Mutating a nanobody against a mycobacterial STAS domain

The target was a STAS domain-containing protein from Mycobacteriaceae.

Target sequence: MTTPLTVQTRREEDTVVLEAVGEIDASNVSRFAEALDTATSQATDKLVVDLSAVEYLDSAAINVLVPHAESLHIVANPLLLRAFQVSGLAALARIDEAARDGNH

Starting nanobody, numbered sequentially along the chain: EVQLVESGGGLVQAGGSLRLSCAASGFISSFDMATWYRQAPGKEREWVAAIYKNGVIYYADSVKGRFTISRDNSKNTVYLQMNSLKPEDTAVYYCNVFKMGNVYDMYDYWGQGTQVTVSS

Folding the sequences together gives this model.
Amino acid sequence: MTTPLTVQTRREEDTVVLEAVGEIDASNVSRFAEALDTATSQATDKLVVDLSAVEYLDSAAINVLVPHAESLHIVANPLLLRAFQVSGLAALARIDEAARDGNH
Amino acid sequence: EVQLVESGGGLVQAGGSLRLSCAASGFISSFDMATWYRQAPGKEREWVAAIYKNGVIYYADSVKGRFTISRDNSKNTVYLQMNSLKPEDTAVYYCNVFKMGNVYDMYDYWGQGTQVTVSS
């Protein structure tokens, strides 16, 4: 069994958004990579990668993001920010912390 | 446990070249990223070049086309080839390596630095 991960791509007007929910690790990173490649090809400017509901990344996930970094706008779960900073992604990609919305 | 030793710095005239080396006590290919930083007197440390485990390379705009980062796993070493050196490249150059298991288990290691001085 692979680690649970849901990945969806949607278009909001002129913006392509790739949303991931769950955990990204070596067991499922190929699904994430394929979705990322597809979504990047669909975007006309930067791709929004919504990782606000991702609670776990490993080095495989970082390696998949790195080749695309300069074309990404990442919306990050706060838990991921240090990983993006020390891995150098924060110097290459636009990274915003996910907004806290108390409405559930 | 991991120790990094930079070497290859020195005094060089503008237009000249130097090759920096960063020798690691661990196996370099097991790290997720190696990075060169530099710090000039009175300035903040700045990122210069990075090489990722998967072979992807990035450079700061100020050094693109002049500096080349590389690694040699058989020698357990990361290099920075610096060509067309300018006085504004004068700084202490630091090697950093980064290892990540996951977002809760990350480490980096720094060398002691090597001085590069570019005279006009």

All structures and effects on binding described here were predicted by computer, not measured.

1. The first mutant was M100F/N102S, in CDR3. M100 lay against target L57, D58, S59 and I62, while N102 touched target Y56 and D58 and hydrogen-bonded to Y56. Predicted affinity decreased, so the starting nanobody remained the parent sequence. F100 added contact with target A83 and a backbone hydrogen bond to S59, but the shorter S102 lost its bond, as did nanobody Y104 with target E55. These polar losses may have outweighed the gains, though neither mutation was tested alone.

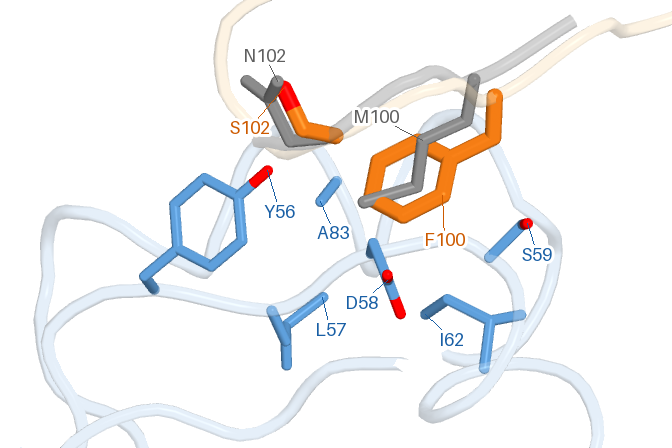
M100F/N102S beside target Y56, L57, D58, S59, I62 and A83, with old side chains gray, new ones orange and target residues blue. Here and below, any dashes link polar atoms that lie close in one sampled model; the discussion ignores those that don't recur across predictions.

2. Y52E/Y58D replaced two CDR2 tyrosines. Y52 touched target V66 and S87, Y58 touched target E70 and L92, and they hydrogen-bonded to the backbone of S87 and V66, respectively. The mutant ranked far lower and was discarded. No reliable binding pose emerged. Carboxylates are costly to bury and probably suited this largely hydrophobic patch poorly, especially with the acidic target E70 nearby.

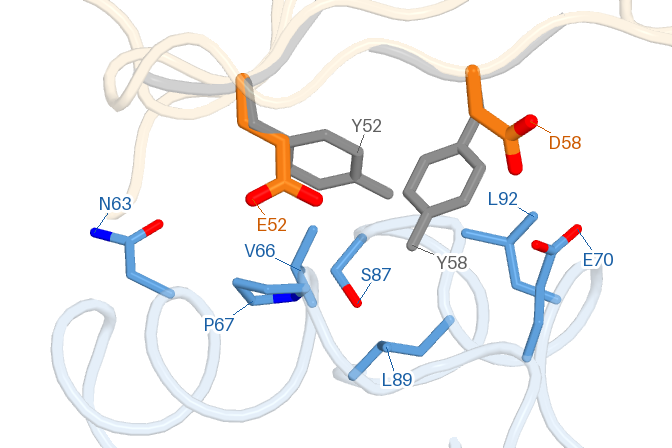
Y52E/Y58D laid onto the parent's pose, near target V66, E70, S87 and L92.

3. Y52M/G101Q altered the same Y52, at target V66 and S87, along with CDR3 residue G101, which only grazed target D58 and S59. The modelled interface deteriorated sharply, and the parent was kept. This mutant could not be placed with confidence either. Flexible methionine may be a poor substitute for a flat ring, but a contribution from Q101 could not be excluded.

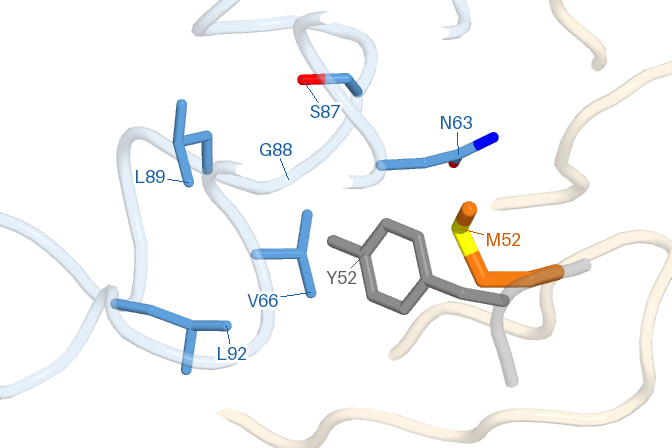
Y52M among target N63, V66, S87, G88, L89 and L92.

4. M106F changed a CDR3 methionine that rested on target R82 and A83. Predicted affinity increased, and the mutant became the parent sequence. F106 kept those contacts and extended to target V86. Elsewhere, nanobody M33 reached target G88, while N102 lost its hydrogen bond to target Y56. The broad, rigid ring probably covered the nonpolar face of this helix more fully.

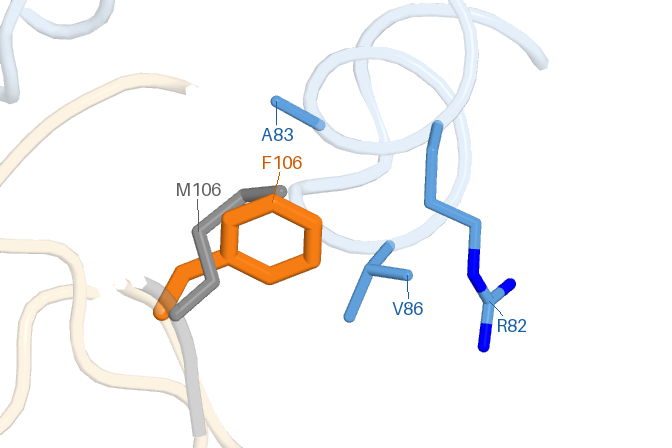
M106F with target R82, A83 and V86.

5. M33A/G101K combined mutations in CDR1 and CDR3. M33 contacted target S87 and G88, and G101 sat at the fringe of target D58 and S59. The modelled interface improved, and both mutations were carried forward. A33 and K101 themselves made only marginal contact, but in CDR2, Y52 gained target L92, and Y58 gained target V66 and a hydrogen bond to the P67 backbone. Removing the methionine may have let CDR2 settle closer, although the two mutations' effects were not separated.

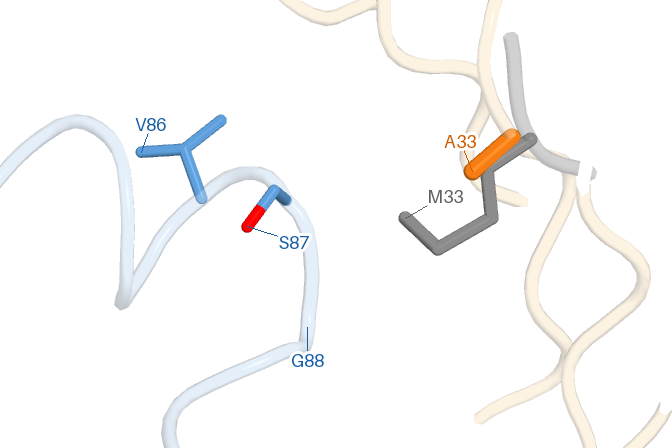
M33A near target V86, S87 and G88.

6. V56Y enlarged a CDR2 valine that lay against target V66 and P67. The ranking was essentially unchanged, and valine was retained. The tyrosine touched the same residues, while nanobody Y58 lost its bond to target P67 and M100 lost contact with target S59. The extra bulk apparently found no further surface to cover.

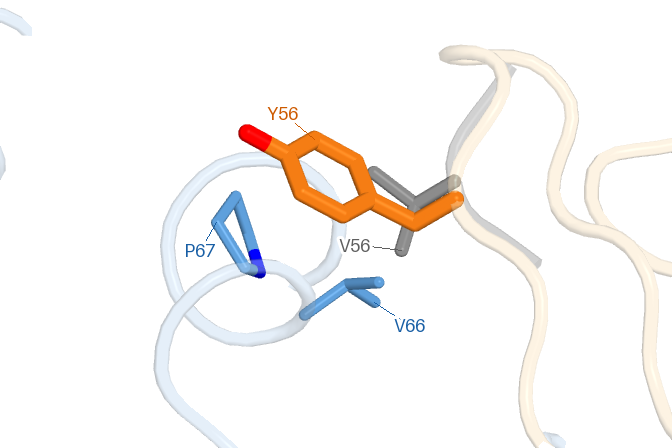
V56Y with target V66 and P67.

7. K101H exchanged the lysine at the edge of target D58 and S59. Predicted affinity held steady, so the parent sequence stayed as it was. Histidine was just as peripheral. Since it is mostly uncharged at neutral pH, the result suggested that the lysine's positive charge mattered little, despite the nearby aspartate.

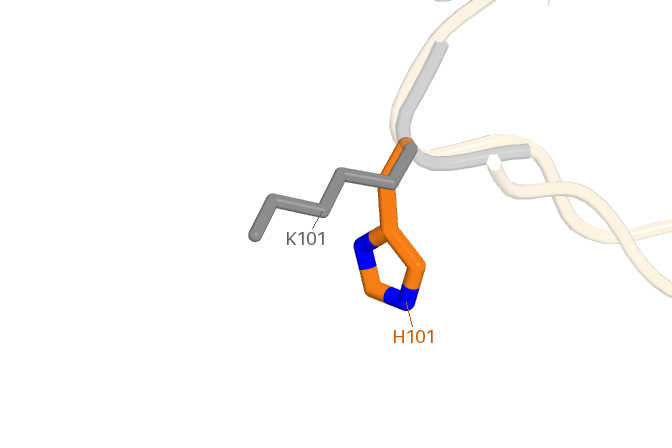
Close-up of K101H, with no target residue near enough to be drawn.

8. In A34L/Y52F, the CDR1 alanine had no consistent target contact, whereas Y52 touched target V66 and L92 and hydrogen-bonded to the S87 backbone. This mutant ranked higher and took over as the parent sequence. F52 kept the hydrophobic contacts without the bond, and L34 stayed off the target. Nanobody V56, M100 and V103 lost contact with target P67, S59 and L79, respectively. The contacts did not explain the gain: phenylalanine may be easier to bury here, or L34 may have supported the loops from within.

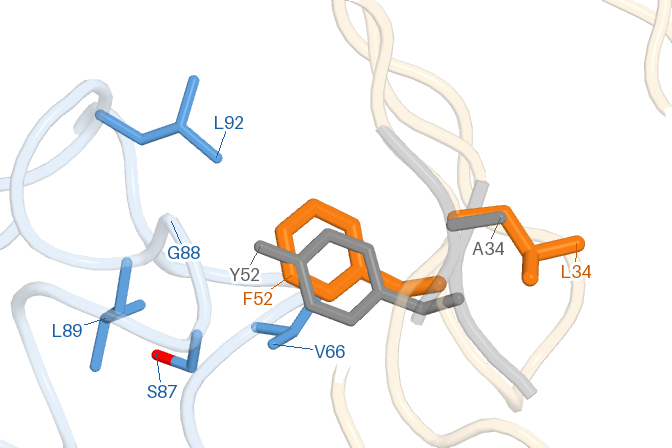
A34L/Y52F with target V66, S87, G88, L89 and L92.

9. F98H/F106V replaced two CDR3 phenylalanines. F98 lay on target V86 and S87, and F106 spanned target R82, A83 and V86. Predicted affinity decreased steeply, and neither mutation was kept. H98 added a hydrogen bond to the target V86 backbone, and V106 bonded to target R82 through its own backbone but no longer packed against it. The new bonds seemingly could not make up for the loss of two hydrophobic rings around V86.

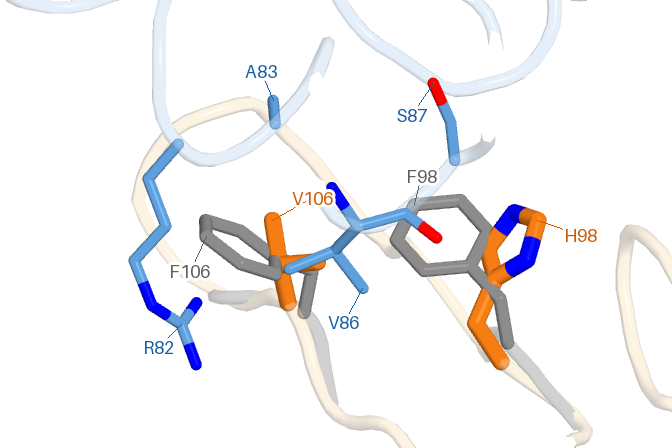
F98H/F106V with target R82, A83, V86 and S87.

10. D32Y put a large ring in place of a CDR1 aspartate that only brushed target S59 and N63. The mutant ranked much lower and was dropped. Y32 touched target I62 and N63 and hydrogen-bonded to their backbone, and nanobody K101 gained a backbone bond with target S59. However, nanobody M100 lost target L57 and A83. The tyrosine may have crowded CDR3 out of a better position.

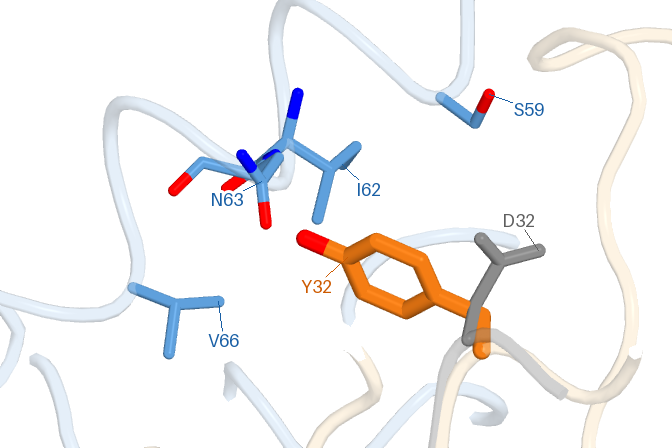
D32Y near target S59, I62, N63 and V66.

11. F98W enlarged the ring that sat on target V86 and S87. The modelled interface deteriorated markedly, leaving the parent in place. W98 reached target I62 and hydrogen-bonded to the S87 backbone, but in CDR2, F52 lost target L92, V56 lost target V66, and N54 lost its bond to target N63. Nanobody D61 also came close to the like-charged target E70. The larger ring probably shifted the whole nanobody, at a cost beyond its local gains.

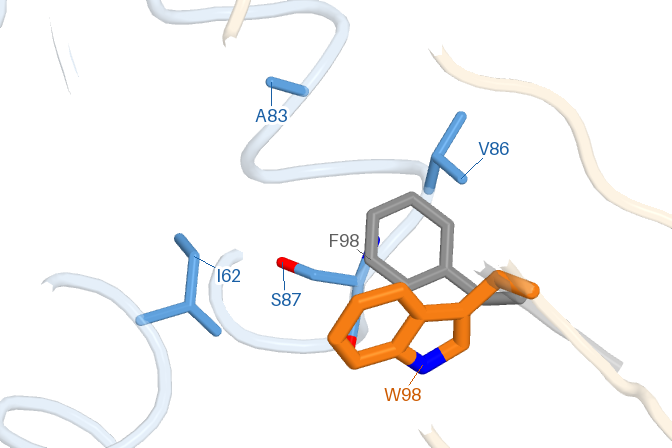
F98W with target I62, A83, V86 and S87.

12. Y104L/F106I made two CDR3 aromatics aliphatic. Y104 touched target Y56 and hydrogen-bonded to the E55 backbone, while F106 covered target R82, A83 and V86. Predicted affinity decreased, and the parent sequence was unchanged. I106 touched the same residues as before, but L104 had no lasting target contact. Losing the ring at 104 was a plausible cause, although isoleucine may also have covered the helix less well.

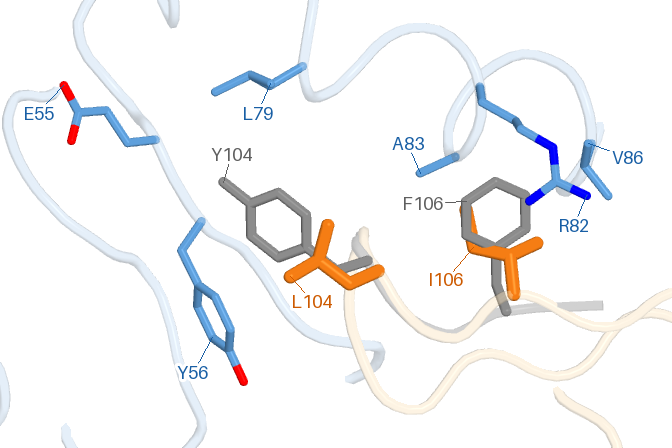
Y104L/F106I with target E55, Y56, L79, R82, A83 and V86.

13. Y104F removed only the hydroxyl from the tyrosine that met target Y56 and bonded to target E55. The mutant ranked level with the parent and was not adopted. F104 lost the bond, kept target Y56 and gained target L79. The hydroxyl thus appeared dispensable while a ring remained, perhaps because the added hydrophobic contact compensated.

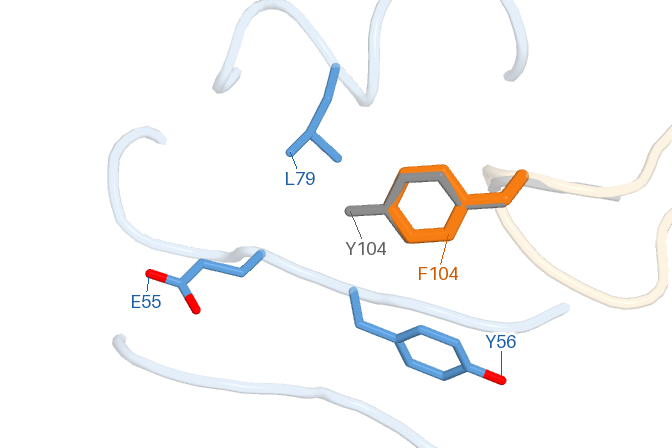
Y104F with target E55, Y56 and L79.

14. M100I introduced a branched side chain where methionine touched target L57, D58, I62 and A83. Predicted affinity was about the same, and methionine stayed. I100 contacted only target S59. Nanobody K101 gained a backbone bond with that serine, and N54 lost its bond to target N63. The contacts did not readily explain this tolerance, but the methionine may have contributed less than its reach suggested.

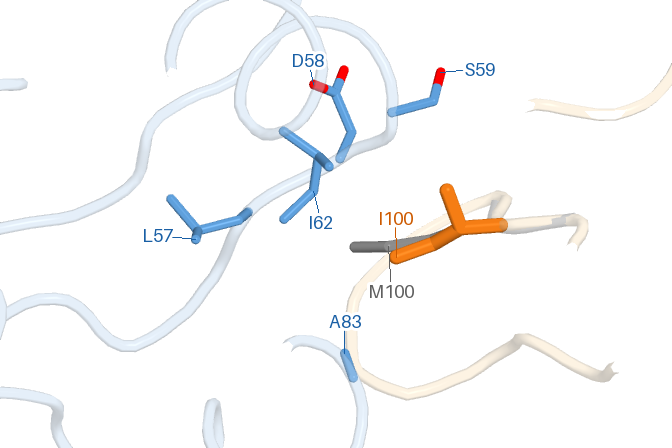
M100I with target L57, D58, S59, I62 and A83.

15. F98Y added a hydroxyl to the ring lying on target V86 and S87. The modelled interface deteriorated, so F98 was retained. Y98 had the same partners. Nanobody K64 gained a salt bridge with target E70, and M100 and K101 engaged target S59, but M100 lost target L57 and A83, and N54 lost its bond to target N63. As with tryptophan, the site seemed unable to take anything larger than phenylalanine without disturbing other contacts.

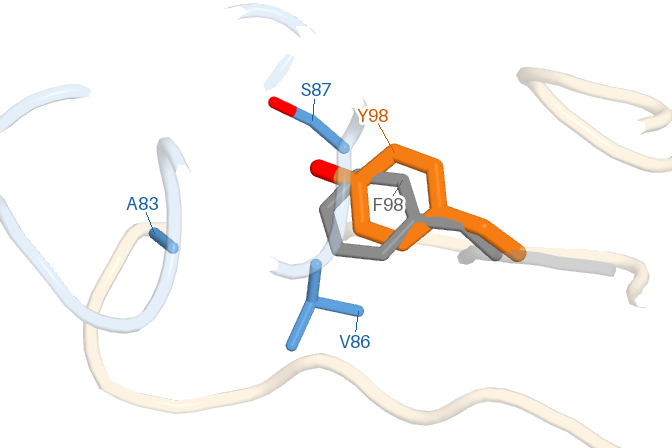
F98Y with target A83, V86 and S87.

16. Y58P/Y104F paired a CDR2 mutation with the earlier change at 104. Y58 touched target V66, E70 and L92 and hydrogen-bonded to the backbone of V66 and P67, while Y104 engaged target E55 and Y56. The ranking hardly moved, and the parent was kept. P58 held only target L92, nanobody V56 regained target P67, and F104 again touched target Y56 and L79. Because Y104F was neutral alone, Y58 appeared replaceable despite its extensive contacts.

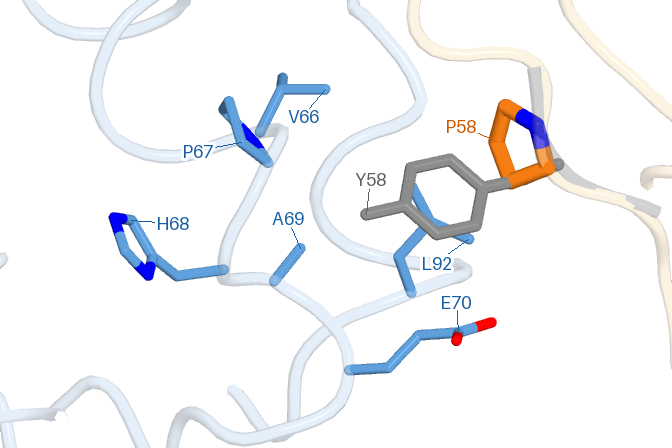
Y58P near target V66, P67, E70 and L92.

17. F52I/F98V substituted branched aliphatic residues for F52, on target V66 and L92, and F98, on target V86 and S87. The mutant ranked far below the parent and was set aside. Its position on the target could not be modelled reliably. The smaller side chains probably left hydrophobic surface poorly filled, though how much each mutation contributed was unknown.

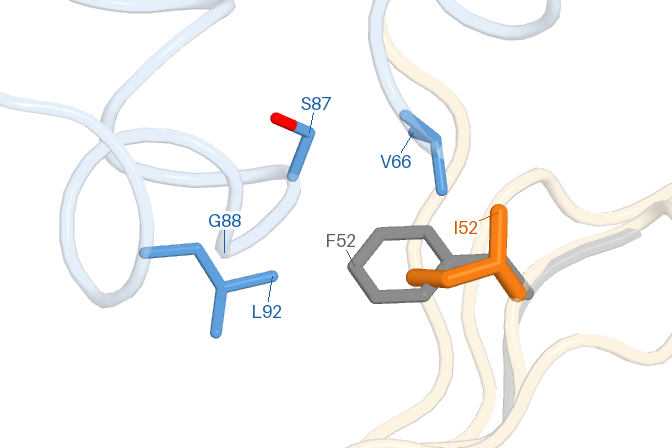
F52I laid onto the parent's pose, near target V66, S87, G88 and L92.

18. D108I replaced a CDR3 aspartate that touched target V86. Predicted affinity decreased, and the mutation was not carried forward. I108 touched the same valine, so the contacts offered no explanation. The aspartate may have helped shape the loop or suited a partly solvent-exposed position.

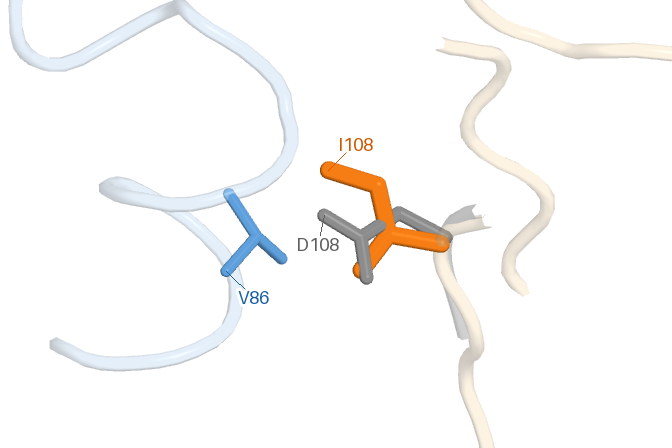
D108I beside target V86.

The best design overall was mutant 8, which carried M33A/A34L/Y52F/G101K/M106F. It ranked far higher than the starting nanobody, and its interface was predicted with confidence.

Final sequence: EVQLVESGGGLVQAGGSLRLSCAASGFISSFDALTWYRQAPGKEREWVAAIFKNGVIYYADSVKGRFTISRDNSKNTVYLQMNSLKPEDTAVYYCNVFKMKNVYDFYDYWGQGTQVTVSS

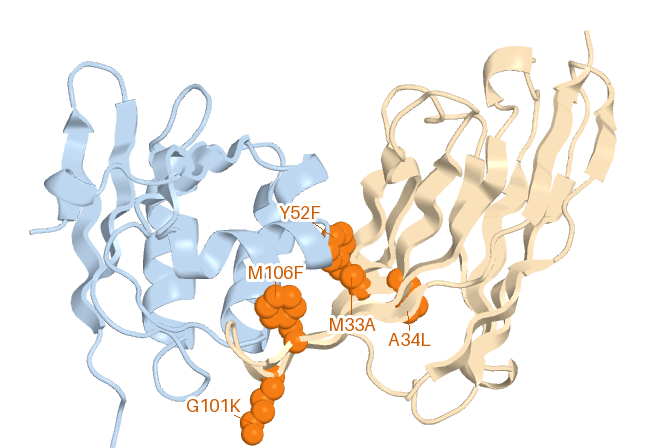
The final complex, with the target pale blue, the nanobody pale orange and side chains that differ from the start as orange spheres.

Against this target, the predictions favored hydrophobic rings of the right size on its helical surfaces. Nanobody F98, on target V86 and S87, appeared the most demanding: tyrosine and tryptophan each lowered predicted affinity, as did double mutants containing histidine or valine. Phenylalanine at 106, across target R82, A83 and V86, was the only mutation shown to help by itself. Position 52, facing target V66 and L92, fared best as phenylalanine, and every mutant lacking a ring there ranked far lower, though each had a second mutation.

Along the target's E55 to D58 loop, the favored design paired the backbone of nanobody V103 with target L57 and set a ring at 104, where tyrosine or phenylalanine served, against target Y56. Framework W47 covered target A91 and L92. Nanobody positions 56, 58, 100 and 101 tolerated some substitution without benefit, and A33 and L34 were favored only as parts of double mutants.

The predictions argued against paired acidic residues at nanobody positions 52 and 58, a bulky ring at 32 and isoleucine in place of D108. They also did not reward hydrogen bonds for their own sake: several mutants gained them and still ranked lower, while the best design gave one up at position 52 and kept the ring.